Fitting a nanobody to an HMA domain

A leucine on one strand of this target lies within reach of both the nanobody's framework and its loops. The target is an HMA domain-containing protein from Xanthomonadaceae, and the site runs from the strands around that leucine to an acidic helix.

The target sequence is: MTQFRISLSGTAPDLQVLEDALQDADPSVLLDIEPLSRVLRISTLLDEHSLLPALGRGGLSISAAQLERVPSECCGGCGG

The starting nanobody is: QVQLQESGGGLVEAGGSLRLSCLGSGLTLKGKPIGWFRQAPGKEREFVASIGSIGSRTNYADSVKGRFTISRDNAKNTVYLQMSSLKPEDTAVYYCAGYLGYHPLVWGQGTQVTVSS

A model of the two together, with the target as the first chain:
Amino acid sequence: MTQFRISLSGTAPDLQVLEDALQDADPSVLLDIEPLSRVLRISTLLDEHSLLPALGRGGLSISAAQLERVPSECCGGCGG
Amino acid sequence: QVQLQESGGGLVEAGGSLRLSCLGSGLTLKGKPIGWFRQAPGKEREFVASIGSIGSRTNYADSVKGRFTISRDNAKNTVYLQMSSLKPEDTAVYYCAGYLGYHPLVWGQGTQVTVSS
Repeated sequence: MTQFRISLSGTAPDLQVLEDALQDADPSVLLDIEPLSRVLRISTLLDEHSLLPALGRGGLSISAAQLERVPSECCGGCGG
Repeated sequence: QVQLQESGGGLVEAGGSLRLSCLGSGLTLKGKPIGWFRQAPGKEREFVASIGSIGSRTNYADSVKGRFTISRDNAKNTVYLQMSSLKPEDTAVYYCAGYLGYHPLVWGQGTQVTVSS
């Protein structure tokens, strides 16, 4: 699972439309908008190349530069 | 402080049923997408089911579709995973996860489900 962050600078996306589009591409996706900061958080199996088109289908057209990949904190050997 | 806590696991015979609970504390689960994942010994953690942030949209892994049902009870701040027609291959530690508050993706501690034949 890879986590991504997108800072929203304008009109907030329709989360239902966005969630539907992302779930069509990756049914395991979890997303929300972080309170107070207006950061969209996404946990997904998709990579950037697959994630960007899915976001666009959900009404959020952004460039790769706007998509922040959260560094993995645990890989392979993590128990929890 | 924000936590997710799974419960309801145990030993069950093949064909049996269990209901898992994912209890939120420190923050409401209402309006939050919550997913169930599982990890069998020696395997990667895999997706099981999710319930969406708005409305009641649910998603299931193909391996559990038709047998498992995810639901939400906002009054109890709990998301459930009803498991039916259990098979030995469903044996795993089951985790719930979600974005809660300012924290990174929050995971529960896990609950063991063991299905015997």

The leucine is the target's L30. Numbering is sequential along each chain and follows no antibody scheme. Every structure and binding effect here is computed, and none is measured. Each variant is built on the incumbent, the best design so far, and compared with it.

By the model's reckoning, the S50I and Y99A variant binds far more weakly than the starting design. No reliable pose emerges. In CDR2, S50 only grazes the target, but Y99 in CDR3 lies across target residues L30 to D32 and R41 to S43. Removing that ring is a plausible cause.

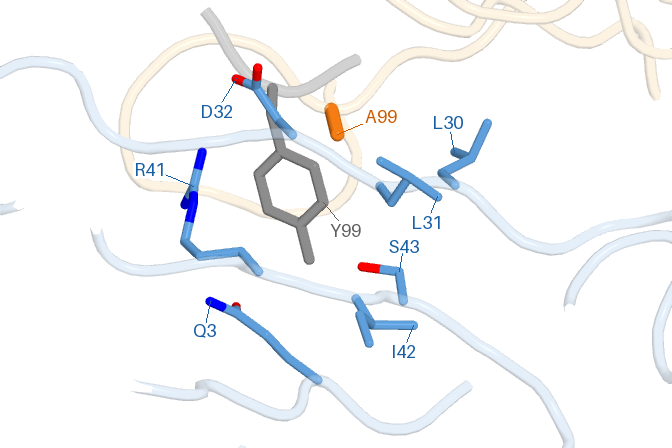
Y99A beside target L30, D32 and R41, with the old side chain gray, the new one orange and target residues blue. Here and below, any dashes link polar atoms that lie close in one sampled model; some don't hold up in repeat predictions, and the text doesn't count them.

S50E with I54V produces far looser predicted binding, again without a dependable pose. These CDR2 positions sit by the target's helix, S50 near Q23 and P27, and I54 against Q16. Both replacements tried at 50 are larger than serine, so space may be tight.

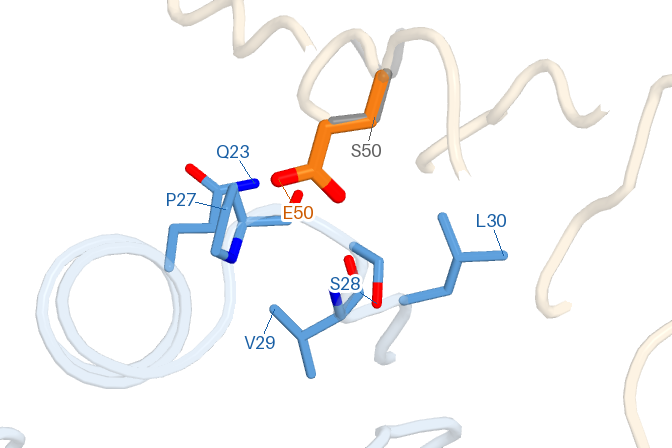
S50E, laid onto the earlier design's pose, near target Q23 and P27.

N59R with G98Y is worth a look, because it impairs modelled binding. In CDR2, residue 59 trades a hydrogen bond to target Q23 for a salt bridge with D24, while the binder's R57 loses Q23 too. The new CDR3 tyrosine finds no steady partner. The salt bridge may not repay the disturbance.

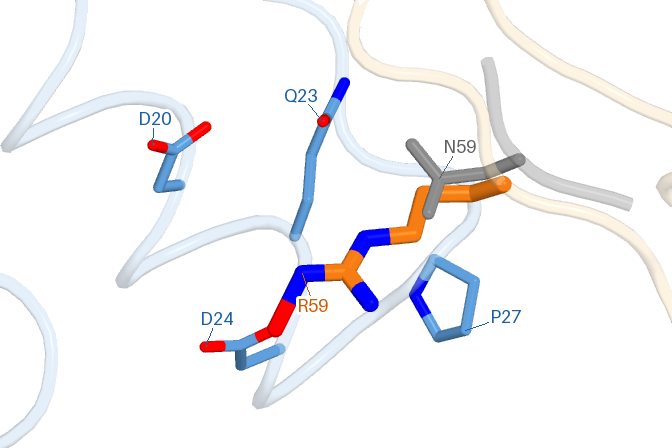
N59R with target D20, Q23, D24 and P27.

The model rates N59L with L105Y a weaker binder than the incumbent, and cannot place it confidently. Leucine cannot make the N59 hydrogen bond to target Q23, and tyrosine adds bulk where CDR3 skirts target L30. Either could matter.

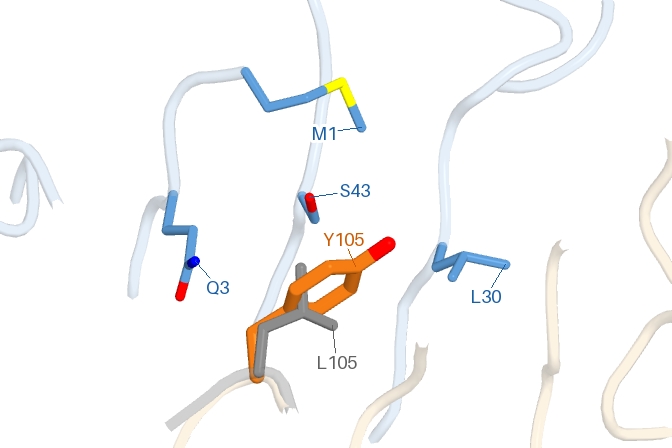
L105Y near target Q3, L30 and S43.

G35Y with S53I gives far looser computed binding. The pose is uncertain, but isoleucine lacks the hydroxyl through which S53, in CDR2, bonds to target E19. A tyrosine in place of the CDR1 glycine may also crowd target L30.

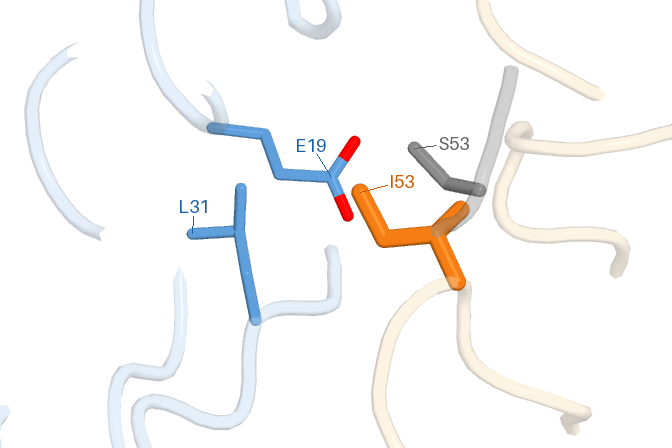
S53I beside target E19 and L31.

P33I with H103E improves predicted binding. In CDR1, proline only brushes target E19, L30 and L31, whereas isoleucine packs against them, and the binder's L105 also settles onto L30. In CDR3, residue 103 loses its backbone hydrogen bond to target R41. Better nonpolar packing probably contributes, and both replacements enter the incumbent.

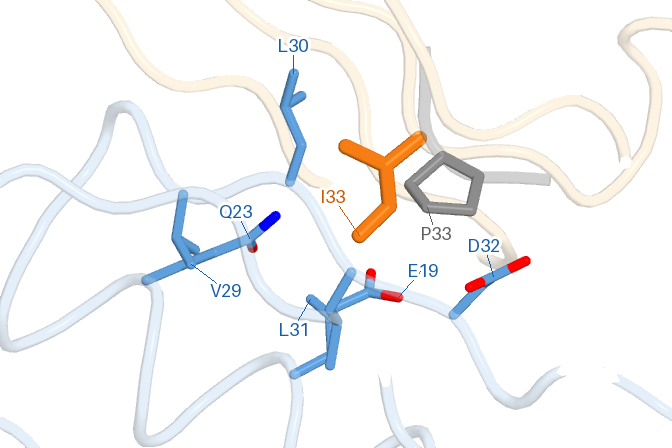
P33I among target E19, L30 and L31.

By the model's reckoning, R57P with G101V is a far weaker binder. R57, in CDR2, forms salt bridges with target D20 and D24 and a hydrogen bond with Q23, all of which proline gives up. That likely outweighs the backbone bond from V101, in CDR3, to target R41.

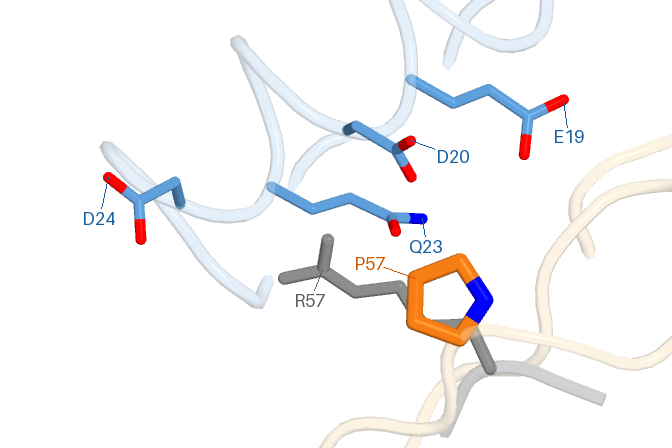
R57P facing target D20, Q23 and D24.

Y99F with L100F produces tighter predicted binding than the incumbent. F99 sheds tyrosine's hydrogen bonds to target Q3, I42 and S43 but keeps all its packing, so the hydroxyl appears dispensable. F100 lightly touches target D32 and R41, where leucine had no steady contact, and the binder's Y102 gains a bond to the backbone of target L36. Both replacements carry forward.

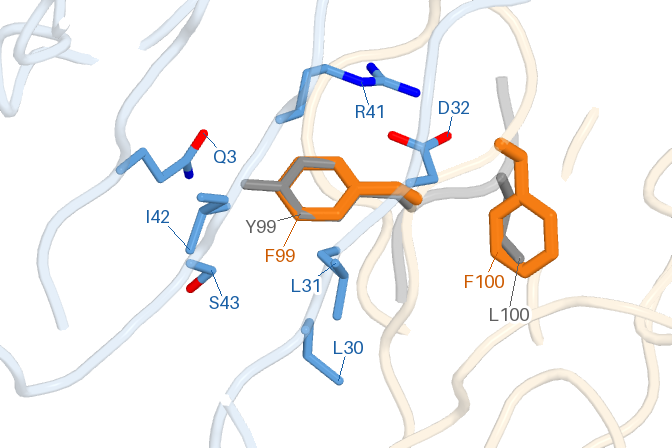
Y99F and L100F over target L30, D32, R41 and S43.

S53G with A97I impairs computed binding. Glycine gives up both the side-chain and backbone hydrogen bonds to target E19. At the base of CDR3, I97 packs on target L30 where alanine hardly reached, but that apparently does not compensate.

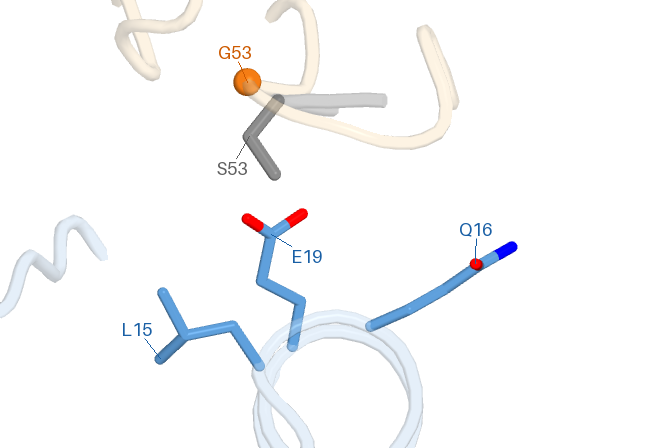
S53G near target L15, Q16 and E19.

The F99S and G101L variant comes out a far weaker binder in the model. Serine bonds to target S43 but retains only L30 from the ring's broad footprint. L101 adds packing on target D32, E34 and V39, which seems a poor exchange.

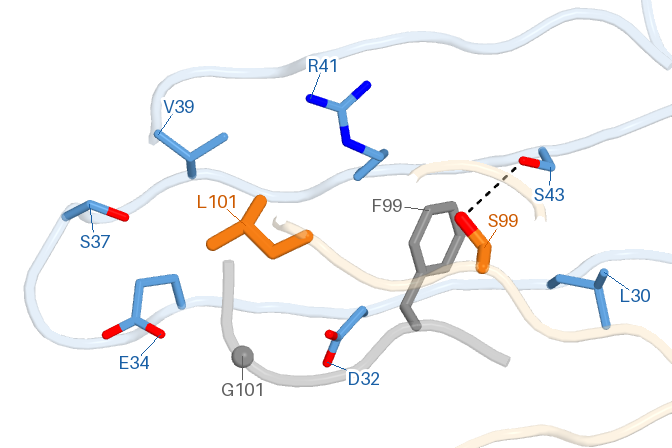
F99S and G101L with target L30, D32, E34, R41 and S43.

I33K with Y102L yields looser predicted binding. Lysine keeps isoleucine's contacts and bonds to target Q23, while the binder's R57 loses that residue, suggesting competition. L102 still touches target E34 but lets go of P35 and L36.

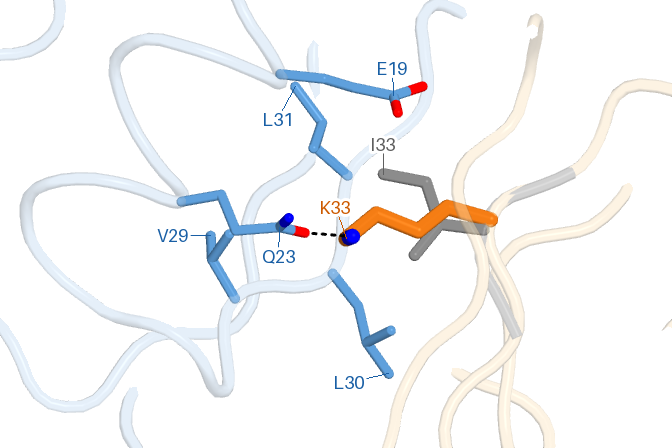
I33K among target E19, Q23, L30 and L31.

F99E with Y102Q also impairs modelled binding. Glutamate bonds to target Q3 and S43 and keeps part of the packing, but it puts a charge beside nonpolar L30 and acidic D32, which may be costly. Q102 leaves the target's P35 loop for a backbone bond to Q3.

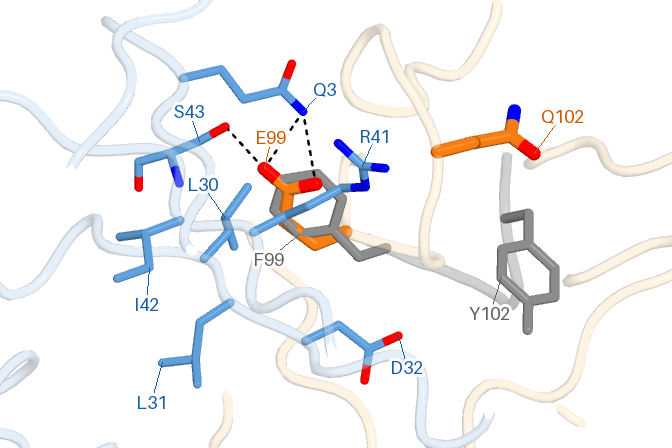
F99E and Y102Q with target Q3, L30, D32 and S43.

By the model's reckoning, R57W with P104F binds far more weakly. Tryptophan contacts target E19 and Q23 but cannot replace the salt bridges, and F104 in CDR3 finds no lasting contact. The pose shifts, and the binder's G101 loses its bond to target R41.

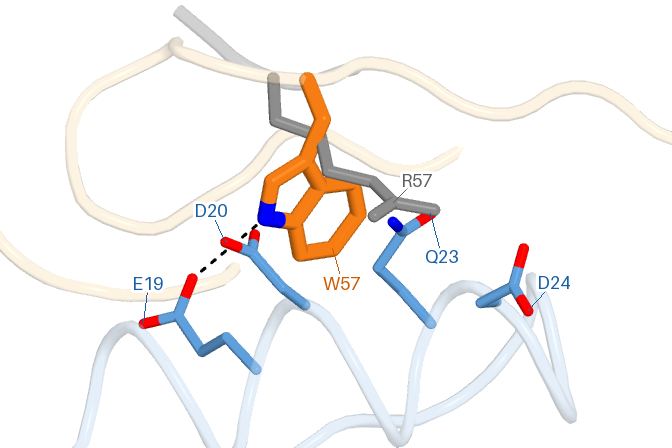
R57W beside target E19, D20, Q23 and D24.

I54S, G101A and Y102G together produce tighter predicted binding. Residue 54 stays at the fringe of target Q16. A101 packs on target P35, G102 exchanges tyrosine's contacts for a backbone bond to E34, and the backbone bond to R41 passes from binder residue 101 to F100. Small residues may let CDR3 lie more comfortably against the target. All three join the incumbent.

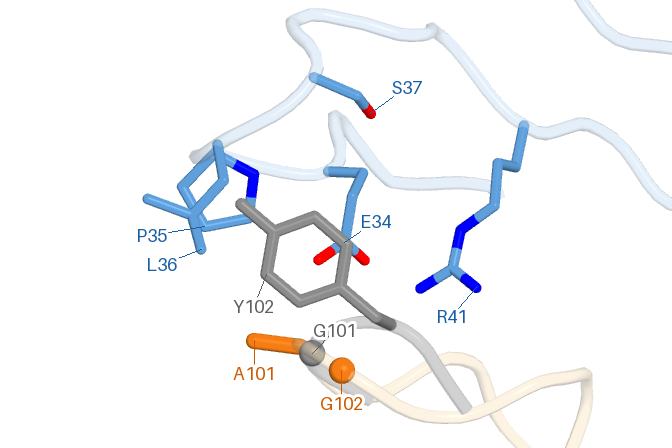
Y102G and G101A near target E34, P35 and R41.

S53N with A97I is worth a look, because it greatly impairs predicted binding. Asparagine keeps both bonds to target E19, losing only the one serine now makes to Q16, and I97 again packs on target L30. The contacts do not explain so large a drop. A97I appears in two weaker variants, but never alone.

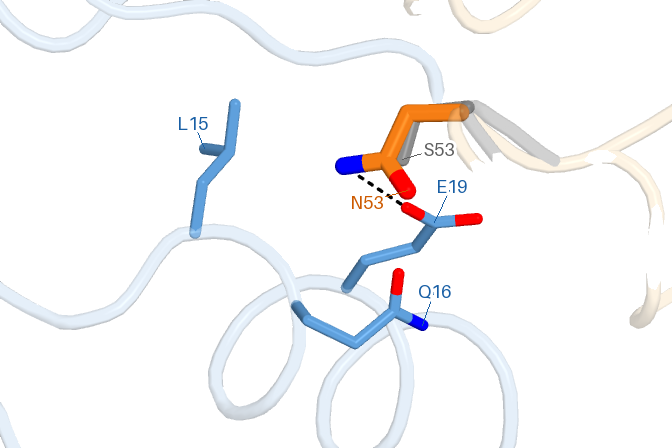
N53 from the S53N replacement, with target Q16 and E19.

The model rates S54N, F99I and L105A together as a far weaker binder. N54 bonds to target Q16, and I99 touches the same residues as phenylalanine, but A105 withdraws from target Q3. CDR3 also loses its backbone bonds to target R41 and E34. A branched side chain may support the loop less well than a flat ring.

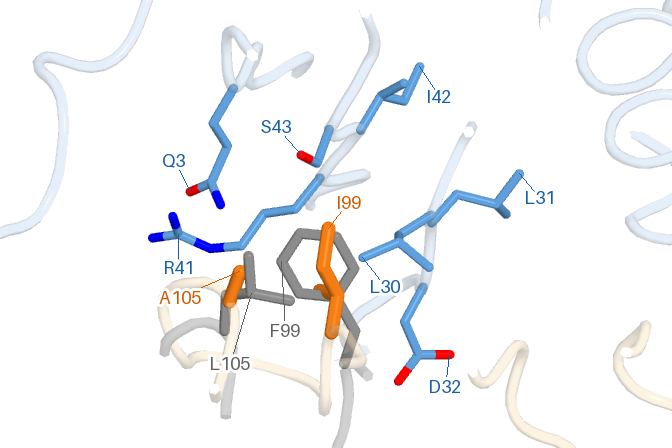
F99I and L105A with target Q3, L30, R41 and S43.

S53L with R57L gives looser computed binding. Both leucines pack on the target's helix, L53 on L15, Q16 and E19, and L57 on E19 and Q23. The old side-chain hydrogen bonds and salt bridges vanish, however, and nonpolar contact seems a poor substitute on this acidic surface.

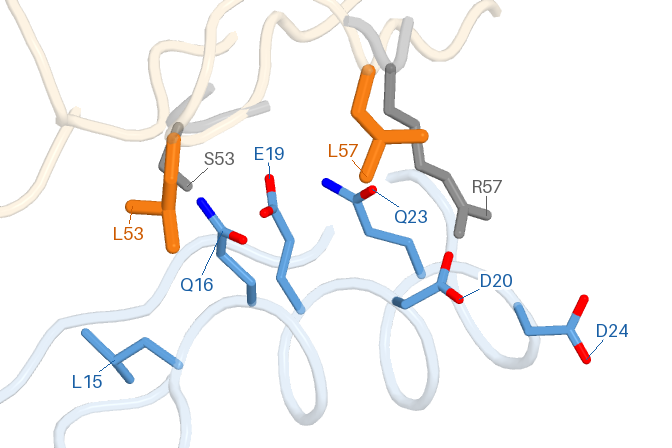
R57L and S53L along target Q16, E19, D20, Q23 and D24.

R57L with F99S greatly impairs predicted binding. The salt bridges go again, packing at 99 shrinks to target L30 and L31, and CDR3 loses its F100 and G102 backbone bonds. The drop exceeds that of R57L with S53L, consistent with a heavy cost for removing the ring.

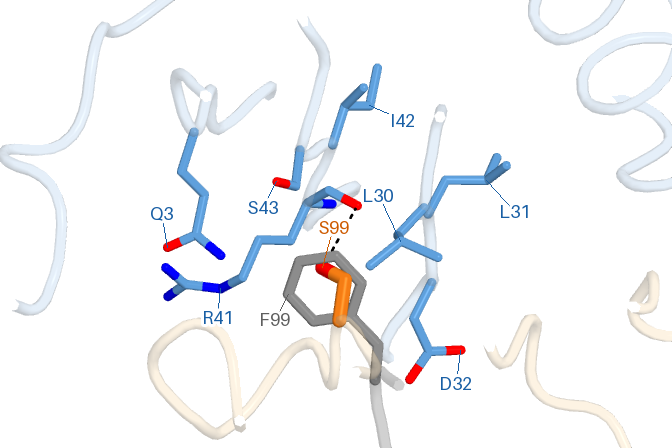
F99S beside target L30, L31 and R41.

By the model's reckoning, G52Y with F99M is a far weaker binder. Methionine keeps the ring's contacts except target D32. Y52 packs on target E19, D20 and Q23, but the binder's S53 loses its bond to Q16 and its backbone bond to E19, and S50 loses its bond to P27. The tyrosine may be wedging CDR2 away.

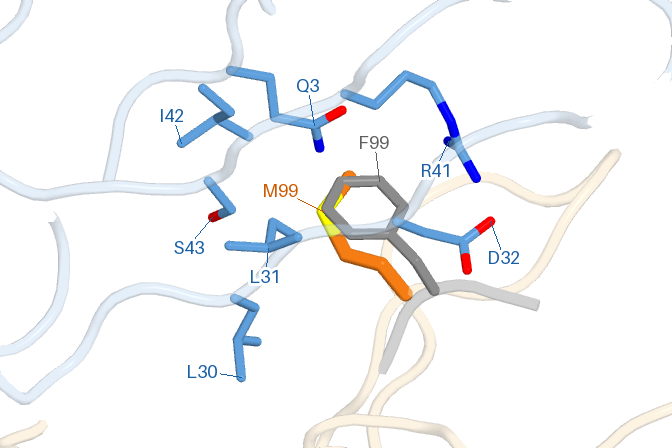
F99M over target L30, L31, R41 and S43.

The best design overall carries P33I, I54S, Y99F, L100F, G101A, Y102G and H103E. It is predicted to bind far better than the start, with a confidently modelled interface.

Its sequence is: QVQLQESGGGLVEAGGSLRLSCLGSGLTLKGKIIGWFRQAPGKEREFVASIGSSGSRTNYADSVKGRFTISRDNAKNTVYLQMSSLKPEDTAVYYCAGFFAGEPLVWGQGTQVTVSS

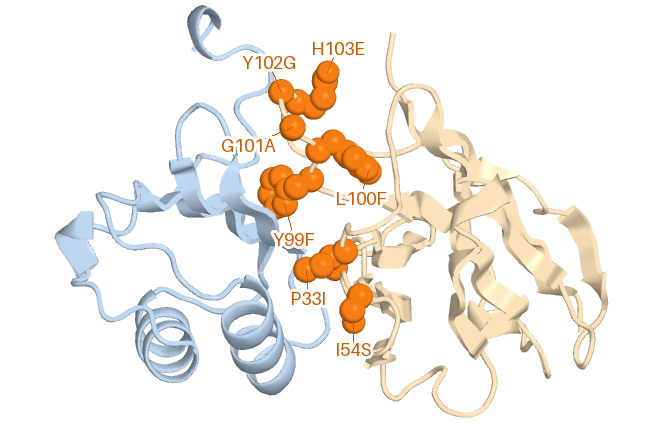
The final complex, with the target pale blue, the binder pale orange and side chains that differ from the start as orange spheres.

Since replacements always came in groups, preferences at single positions are inferences. On the target's strands, the predictions favor nonpolar cover: phenylalanine at binder position 99 over L30 and its neighbors, isoleucine at 33, and the framework's F37 and F47 alongside. They also favor small residues at 101 and 102, in a CDR3 whose backbone bonds to target E34 and R41.

On the acidic helix, the predictions favor polar partners: arginine at binder position 57 for target D20, Q23 and D24, and serine at 53 for Q16 and E19, with S50 and N59 beside P27. They argue against losing the ring at 99, giving up the charge at 57, or adding bulk at 35, 50, 52 and 97, even where the larger side chain makes new contacts.